A lone phenylalanine is the only aromatic residue in the site considered here, on human spectrin beta chain, non-erythrocytic 5 (SPTBN5). It lies on a strand, and the rest of the site includes aliphatic side chains, a run of serines and scattered charges. The binder is a nanobody of 123 residues, numbered sequentially along its chain rather than by an antibody scheme.

Target sequence: TPTMEGSLEFKQHLLPGGRQPSSSSWDSCRGNLQGSSLSLFLDERMAAEKVASIALLDLTGARCERLRGRHGRKHTFSLRLTSGAEILFAAPSEEQAESWWRALGSTAA

Starting nanobody: DVQLVESGGGLVQPGGSLRLSCAASGRTFSSYAVGWFRQAPGKEREFIGAISWSGGSTYYAVSEKGRFTISRDNSKNTLYLQMNSLRPEDTAVYYCAARPGIYYESPDEYDYWGQGTLVTVSS

Every structure and every effect on binding described here comes from computation, not experiment. Each round edits the best design so far, called the incumbent. The first incumbent is the starting nanobody, which cannot be placed on the target with confidence.

## Round 1: I102F

Carrying I102F in CDR3, the binder is predicted to fare as poorly as the incumbent. Neither version settles into a reliable pose, so there are no contacts to compare. A larger, aromatic side chain here is not enough by itself, and the edit is dropped.

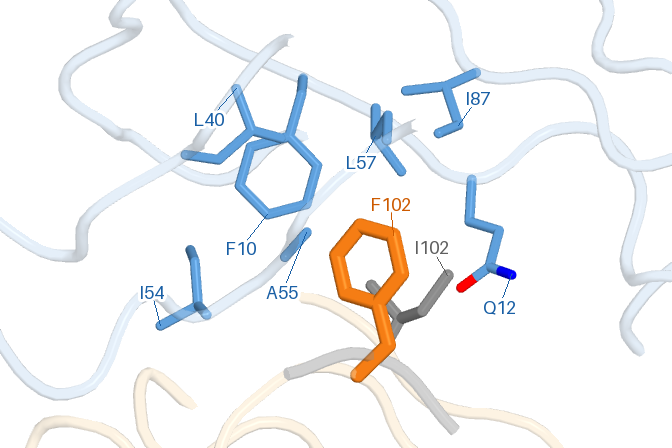
The binder's I102F edit, with the old side chain in gray, the new one in orange, and target residues including F10, A55, L57 and I87 in blue. Dashes in these pictures mark polar contacts in a single prediction; the discussion ignores those that don't recur across predictions.

## Round 2: S30R

When S30R is introduced into CDR1, the modelled complex is tighter. The binder now has a credible pose, although its new arginine only grazes L42 in a target loop. So slight a contact does not explain the improvement. S30R is carried forward.

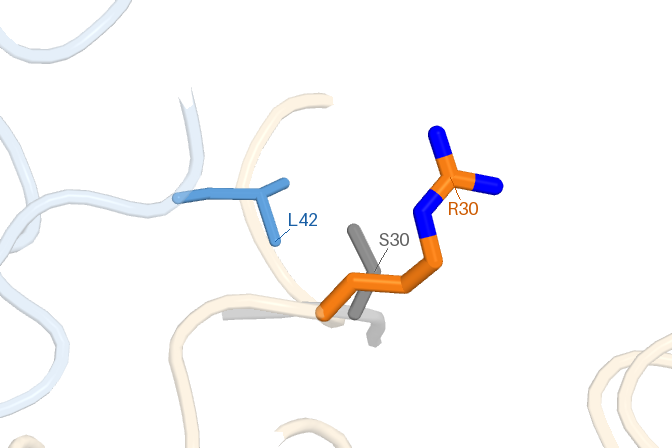
The binder's S30R edit, shown with target L42.

## Round 3: Y104W

Introducing Y104W into CDR3 leaves predicted affinity about where it was. The tyrosine has no lasting contact with the target, whereas the broader tryptophan ring rests on target L15. Elsewhere, binder S54 comes against target I54, but binder E105 loses its salt bridge to target R19. The gains and the loss may cancel, and the incumbent stays.

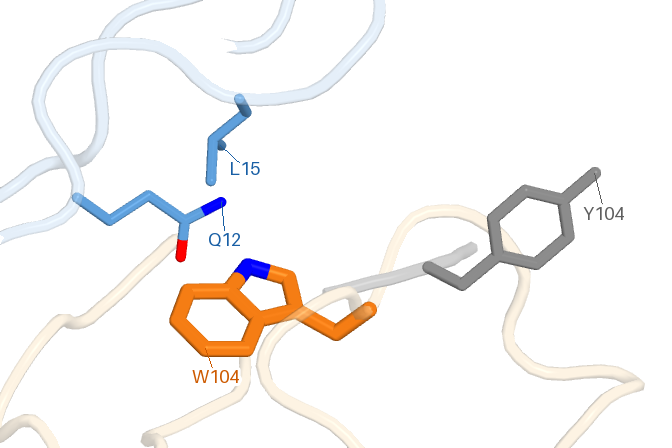
The binder's Y104W edit, shown with target Q12 and L15.

## Round 4: P100S, I102F and Y104W

Set against the incumbent, the variant with P100S, I102F and Y104W is predicted to bind more tightly. All three edits lie in CDR3. Binder I102 rests only on target A55, while F102 reaches F10, Q12, A55, L57 and I87, a largely hydrophobic patch on the target's strands. Binder P100 merely brushes target S53 and I54, whereas serine hydrogen-bonds to the S53 backbone. Binder W104 lies against target P16, where tyrosine had no steady partner.

Burying a phenyl ring among nonpolar side chains is a plausible source of the gain. Yet I102F and Y104W have each been tried alone without benefit, the former before S30R was present, so no single edit can take the credit. All three are kept.

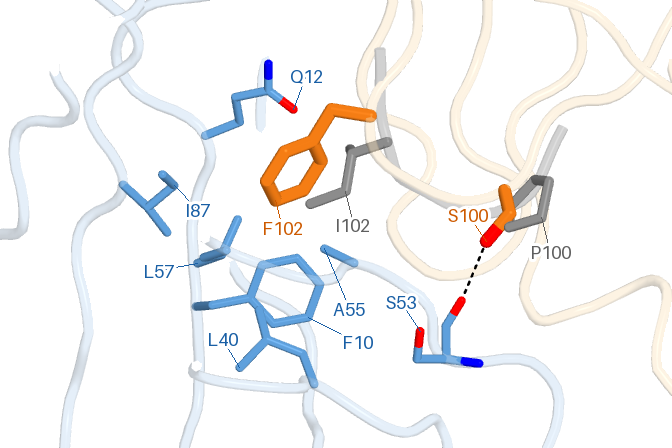
The binder's I102F and P100S edits, with target residues including F10, Q12, S53, A55, L57 and I87.

## Round 5: S57T

The expected effect of S57T, in CDR2, is that binding gets neither much stronger nor much weaker. The serine sits against target S24 and hydrogen-bonds to the backbone of target S25. Threonine stays against S24, bonds to it instead, and with its extra methyl group also reaches target P21. This looks like an even exchange, and the edit is not retained.

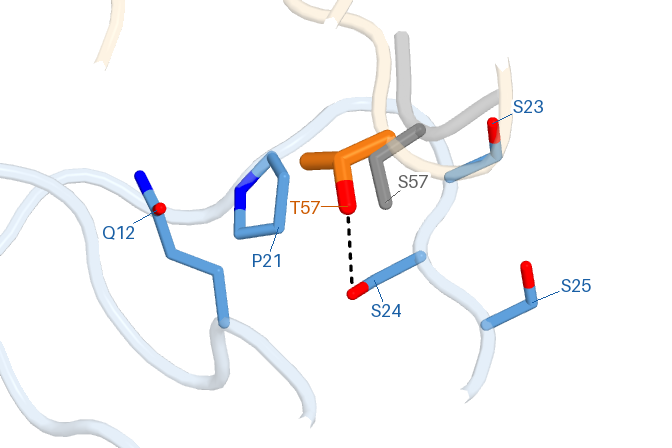
The binder's S57T edit, with target residues including P21, S24 and S25.

## Round 6: V34M, S52T and D108T

The binder is modified through V34M, S52T and D108T, one in each CDR, and its predicted affinity falls. Binder positions 34 and 108 have no stable target contact before or after, and T52 gains only a glancing touch on target Q12.

The larger change is in CDR1. Binder R27 loses its salt bridge to target E49, and binder T28 and S31 give up packing and a hydrogen bond, respectively, at target A52. Binder R30 instead settles on target L42 and pairs with D43, but also approaches the target's positively charged R45. This arrangement may be the poorer one, though which edit causes it is unclear. None is kept.

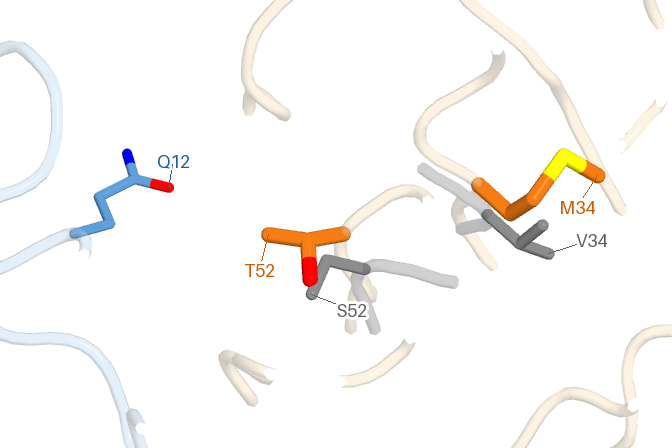
The binder's S52T and V34M edits, shown with target Q12.

## Round 7: V34M and Y103T

Carrying V34M and Y103T, the binder is predicted to bind worse than the incumbent. In CDR3, the tyrosine's packing against target L15 gives way to a threonine hydrogen bond with target Q12. Binder M34 again has no steady target partner, and CDR1 rearranges much as before: R27 leaves target E49, S31 leaves target A52, and R30 moves toward target L42, D43 and R45. V34M is common to both rounds and is therefore a suspect, but it has not been isolated. Both edits are dropped.

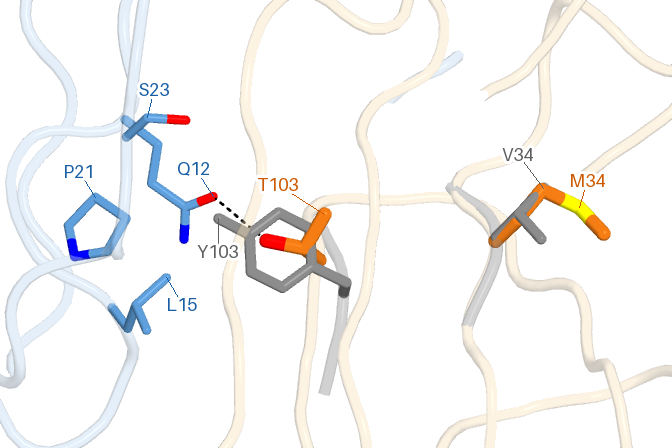
The binder's Y103T and V34M edits, with target Q12, L15, P21 and S23.

## Round 8: S54R and S57T

When S54R and S57T are introduced into CDR2, the computed complex is slightly tighter. Binder S54 hydrogen-bonds to D27 on a target strand. Arginine turns this into a salt bridge and lays its long side chain against target D27 and L42. Binder T57 meets target P21, giving up the serine's contacts with target S24 and S25.

Since S57T alone makes little difference on this same incumbent, the new charge pair is the likelier source of the small gain. Both edits are carried forward.

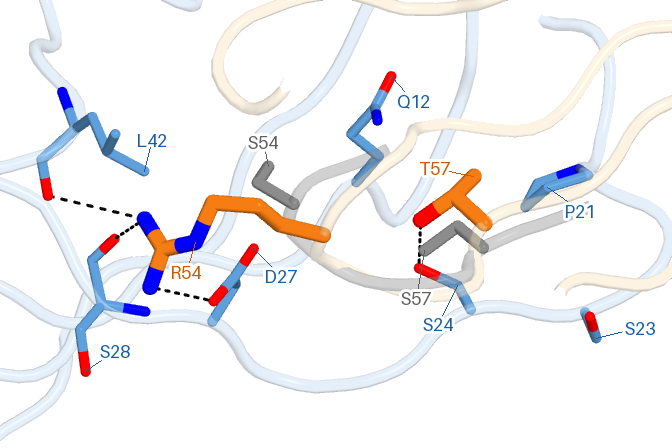
The binder's S54R and S57T edits, with target residues including P21, S24, D27 and L42.

## Round 9: A50G, T57S and Y103T

Introducing A50G and T57S into CDR2, with Y103T in CDR3, raises the binder's predicted affinity. Binder position 50 has no lasting target contact in either form, and the restored S57 shifts from target P21 to S24. Binder Y103 has no steady partner in this incumbent, and T103 only skims target P16.

The neighbors may matter more. The backbone of binder F102 gains a hydrogen bond to target Q12, and binder W104 settles on target L15, although binder S100 loses its bond to the target S53 backbone. Smaller side chains perhaps let CDR3 seat differently, but their contributions cannot be separated. All three edits are kept.

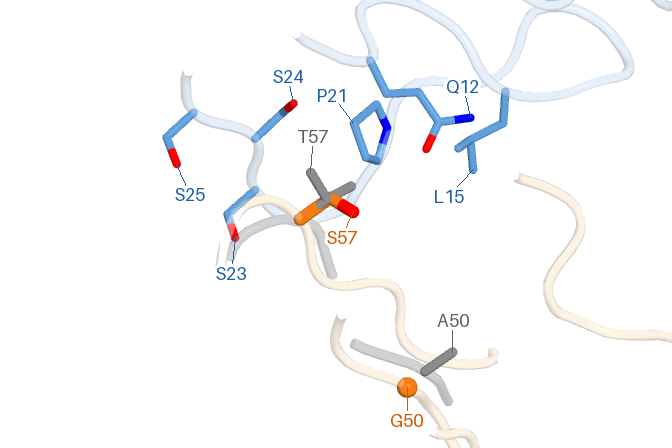
The binder's T57S and A50G edits, with target residues including Q12, L15, P21 and S24.

## Round 10: G56L, Y59N and S100F

Compared with the incumbent, the variant with G56L, Y59N and S100F is predicted to bind far more weakly. It can no longer be placed reliably, so only the old contacts offer clues. In CDR2, the backbone of G56 hydrogen-bonds to target S25, a close approach that leucine may obstruct. Binder Y59 covers target L15 and P21, which a short, polar asparagine would probably do less well. In CDR3, phenylalanine may be too bulky where S100 brushes target S53 and I54. Any of these could be responsible, and all are discarded.

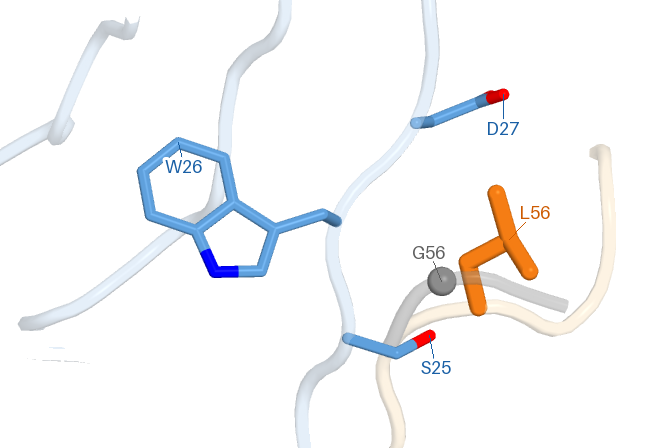
The binder's G56L edit, shown with target S25, W26 and D27.

## Round 11: S57T

The expected effect of S57T on the present incumbent is that binding gets stronger. Here binder S57 simply rests against target S24, whereas threonine hydrogen-bonds to S24 and lies against target P21. A hydroxyl and a methyl group suit a spot with both a serine and a proline.

The same edit is neutral in round 5, where it costs a hydrogen bond to the target S25 backbone. The serine now has no such bond to lose, which may explain the difference. T57 is carried forward.

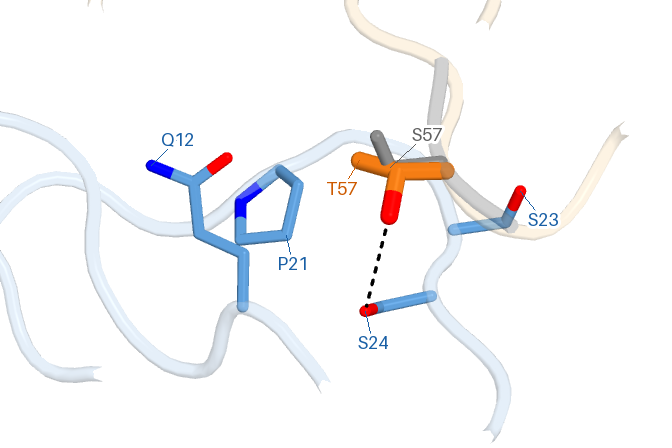
The binder's S57T edit, with target Q12, P21, S23 and S24.

## Round 12: S52A and S100T

Modified through S52A in CDR2 and S100T in CDR3, the binder loses predicted affinity. Binder position 52 has no steady target contact either way, while T100 presses on target S53, which serine only brushes. Binder R30 and R54 also gain packing. However, the backbones of binder G56 and Y60 lose their hydrogen bonds to target S25 and S22. The added packing apparently fails to repay a looser hold on the serine run, and the incumbent stays.

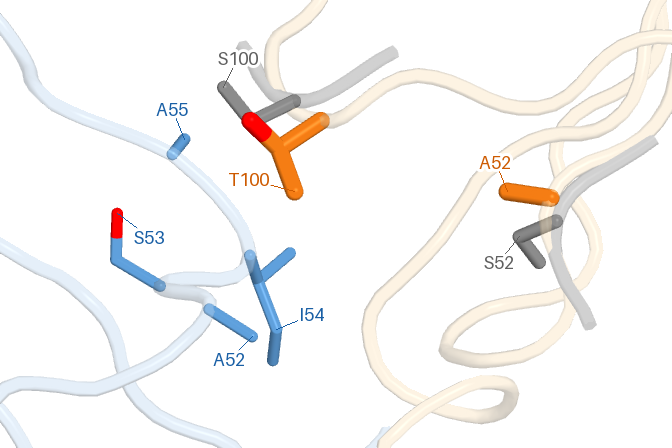
The binder's S100T and S52A edits, with target A52, S53, I54 and A55.

## Round 13: S100T and S106L

Carrying S100T and S106L in CDR3, the binder is expected to bind worse than the incumbent. Binder T100 now leans on target I54, and position 106 finds no stable partner as serine or leucine. The CDR2 backbone gains hydrogen bonds to target D27 and S23, but G56 loses its main-chain pairing with target S25. Packing is also lost between binder Y32 and target A52, and between binder R54 and target D27. The pattern suggests a less favorable seating of CDR2, and neither edit is kept.

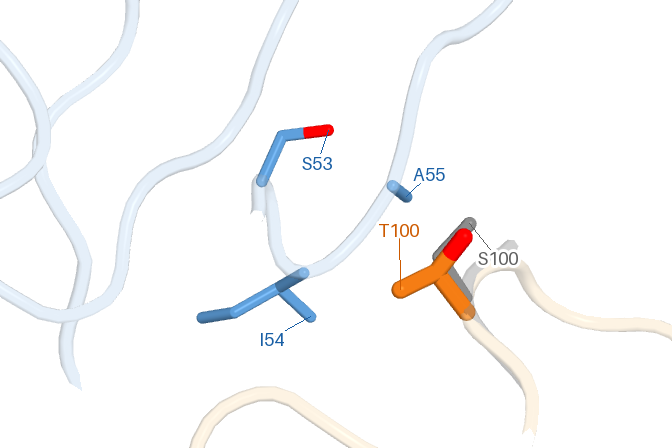
The binder's S100T edit, shown with target S53, I54 and A55.

## Round 14: S100T

When S100T is introduced alone, the modelled complex is weaker. Threonine again turns a light touch into packing against target I54. Meanwhile, binder T28 leaves target M46, and binder R27 loses its salt bridge to target E49, though it also escapes the like charge of R45. Binder R30 moves up to target L42, D43 and R45, as in rounds 6 and 7.

One added methyl group is thus enough to do harm. The lost contacts vary among the threonine variants, but each loses some outside CDR3, as though extra bulk here displaces the other loops. Serine stays.

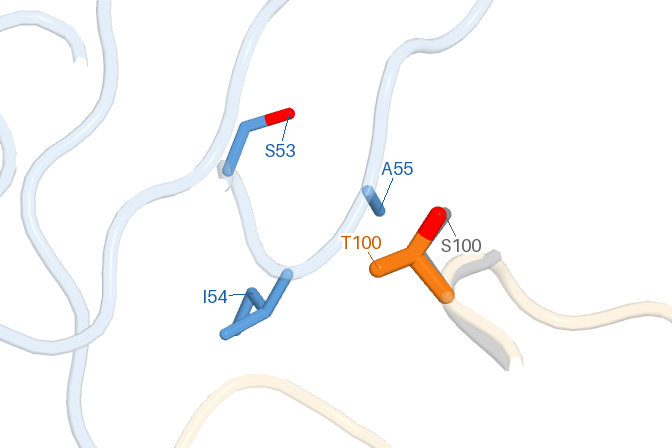
The binder's S100T edit beside target S53, I54 and A55.

## Round 15: S100Q and F102Y

Introducing S100Q and F102Y into CDR3 lowers the binder's predicted affinity. Glutamine engages more than serine does, resting on target A52 and hydrogen-bonding to target S53. Tyrosine still meets target Q12, L57 and I87 and adds P16, but lacks the phenylalanine's contacts with target F10, L40 and A55. Despite some new CDR1 packing, binder Y32 leaves target A52, and binder G56 loses its bonds to target S25.

A hydroxyl may be unwelcome in the hydrophobic patch, and glutamine may crowd the interface as threonine seems to. The two effects cannot be separated, and both edits are dropped.

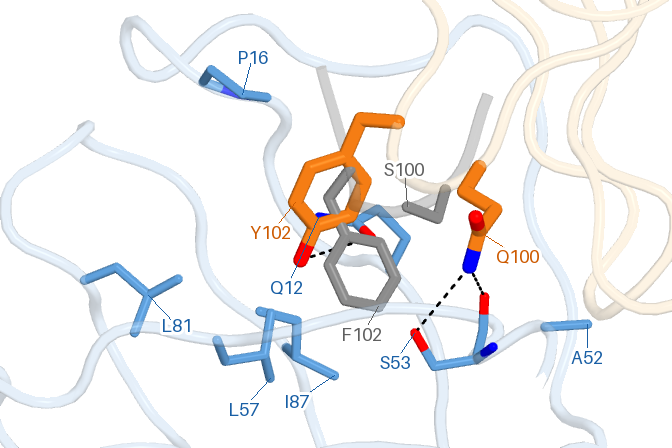
The binder's F102Y and S100Q edits, with target residues including Q12, P16, A52, S53, L57 and I87.

## Round 16: R99K and T103N

The variant with R99K and T103N, both in CDR3, is predicted to bind about as well as the incumbent. Neither basic residue at binder position 99 holds a target contact, and N103 rests on target P16 just as T103 now does. Binder W53 gains packing against target F10 and I54, while binder R54 loses its grip on target D27 and binder T57 its hydrogen bond to target S24. These changes may offset one another, and the incumbent stays.

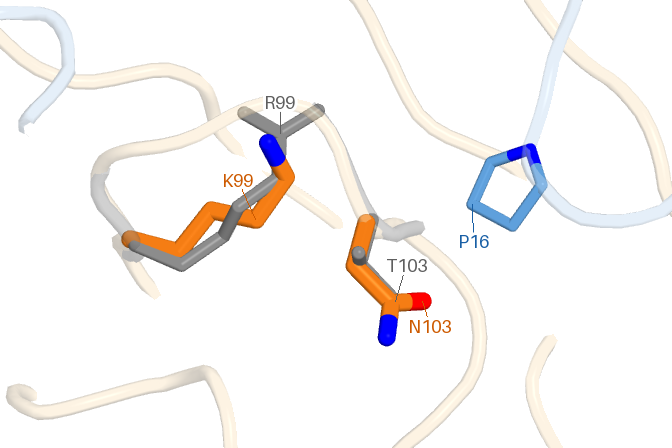
The binder's T103N and R99K edits, shown with target P16.

## What the target favors

The best design is the one from round 11, which is predicted to bind far better than the start and has a confidently modelled interface. It carries S30R, A50G, S54R, S57T, P100S, I102F, Y103T and Y104W.

Final nanobody: DVQLVESGGGLVQPGGSLRLSCAASGRTFRSYAVGWFRQAPGKEREFIGGISWRGGTTYYAVSEKGRFTISRDNSKNTLYLQMNSLRPEDTAVYYCAARSGFTWESPDEYDYWGQGTLVTVSS

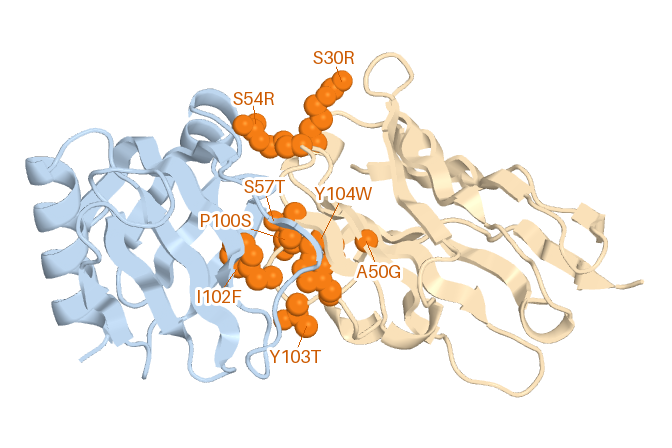
The whole final complex, with the target in pale blue, the binder in pale orange and the side chains that differ from the start as orange spheres.

In CDR3, the predictions favor a nonpolar aromatic ring at position 102, set among target F10, L40, A55, L57 and I87, with its backbone bonded to Q12. Nearby, they favor a small serine at binder position 100, while binder G101 pairs with the backbone of target I54. Threonine or asparagine serves at binder position 103. Binder W104 engages target Q12 and L15, and an acidic E105 answers target R19.

In CDR2 and the adjoining framework, the favored arrangement runs binder G56, T58 and Y60 along the target's serines through backbone hydrogen bonds, with binder Y59 against target L15. Threonine at binder position 57 helps in the final setting, and arginine at 54 complements target D27. In CDR1, R27 pairs with target E49, and T28, S31 and Y32 gather around target A52. Arginine at binder position 30 is also favored, for reasons the contacts leave open.

The predictions argue against enlarging binder S100. Less certainly, because they come only in combinations, they also disfavor V34M, G56L, Y59N, F102Y and replacing binder S52. Extra local contact tends not to pay when it costs the backbone pairing with target S25 or the hold of CDR1 on target E49 and A52.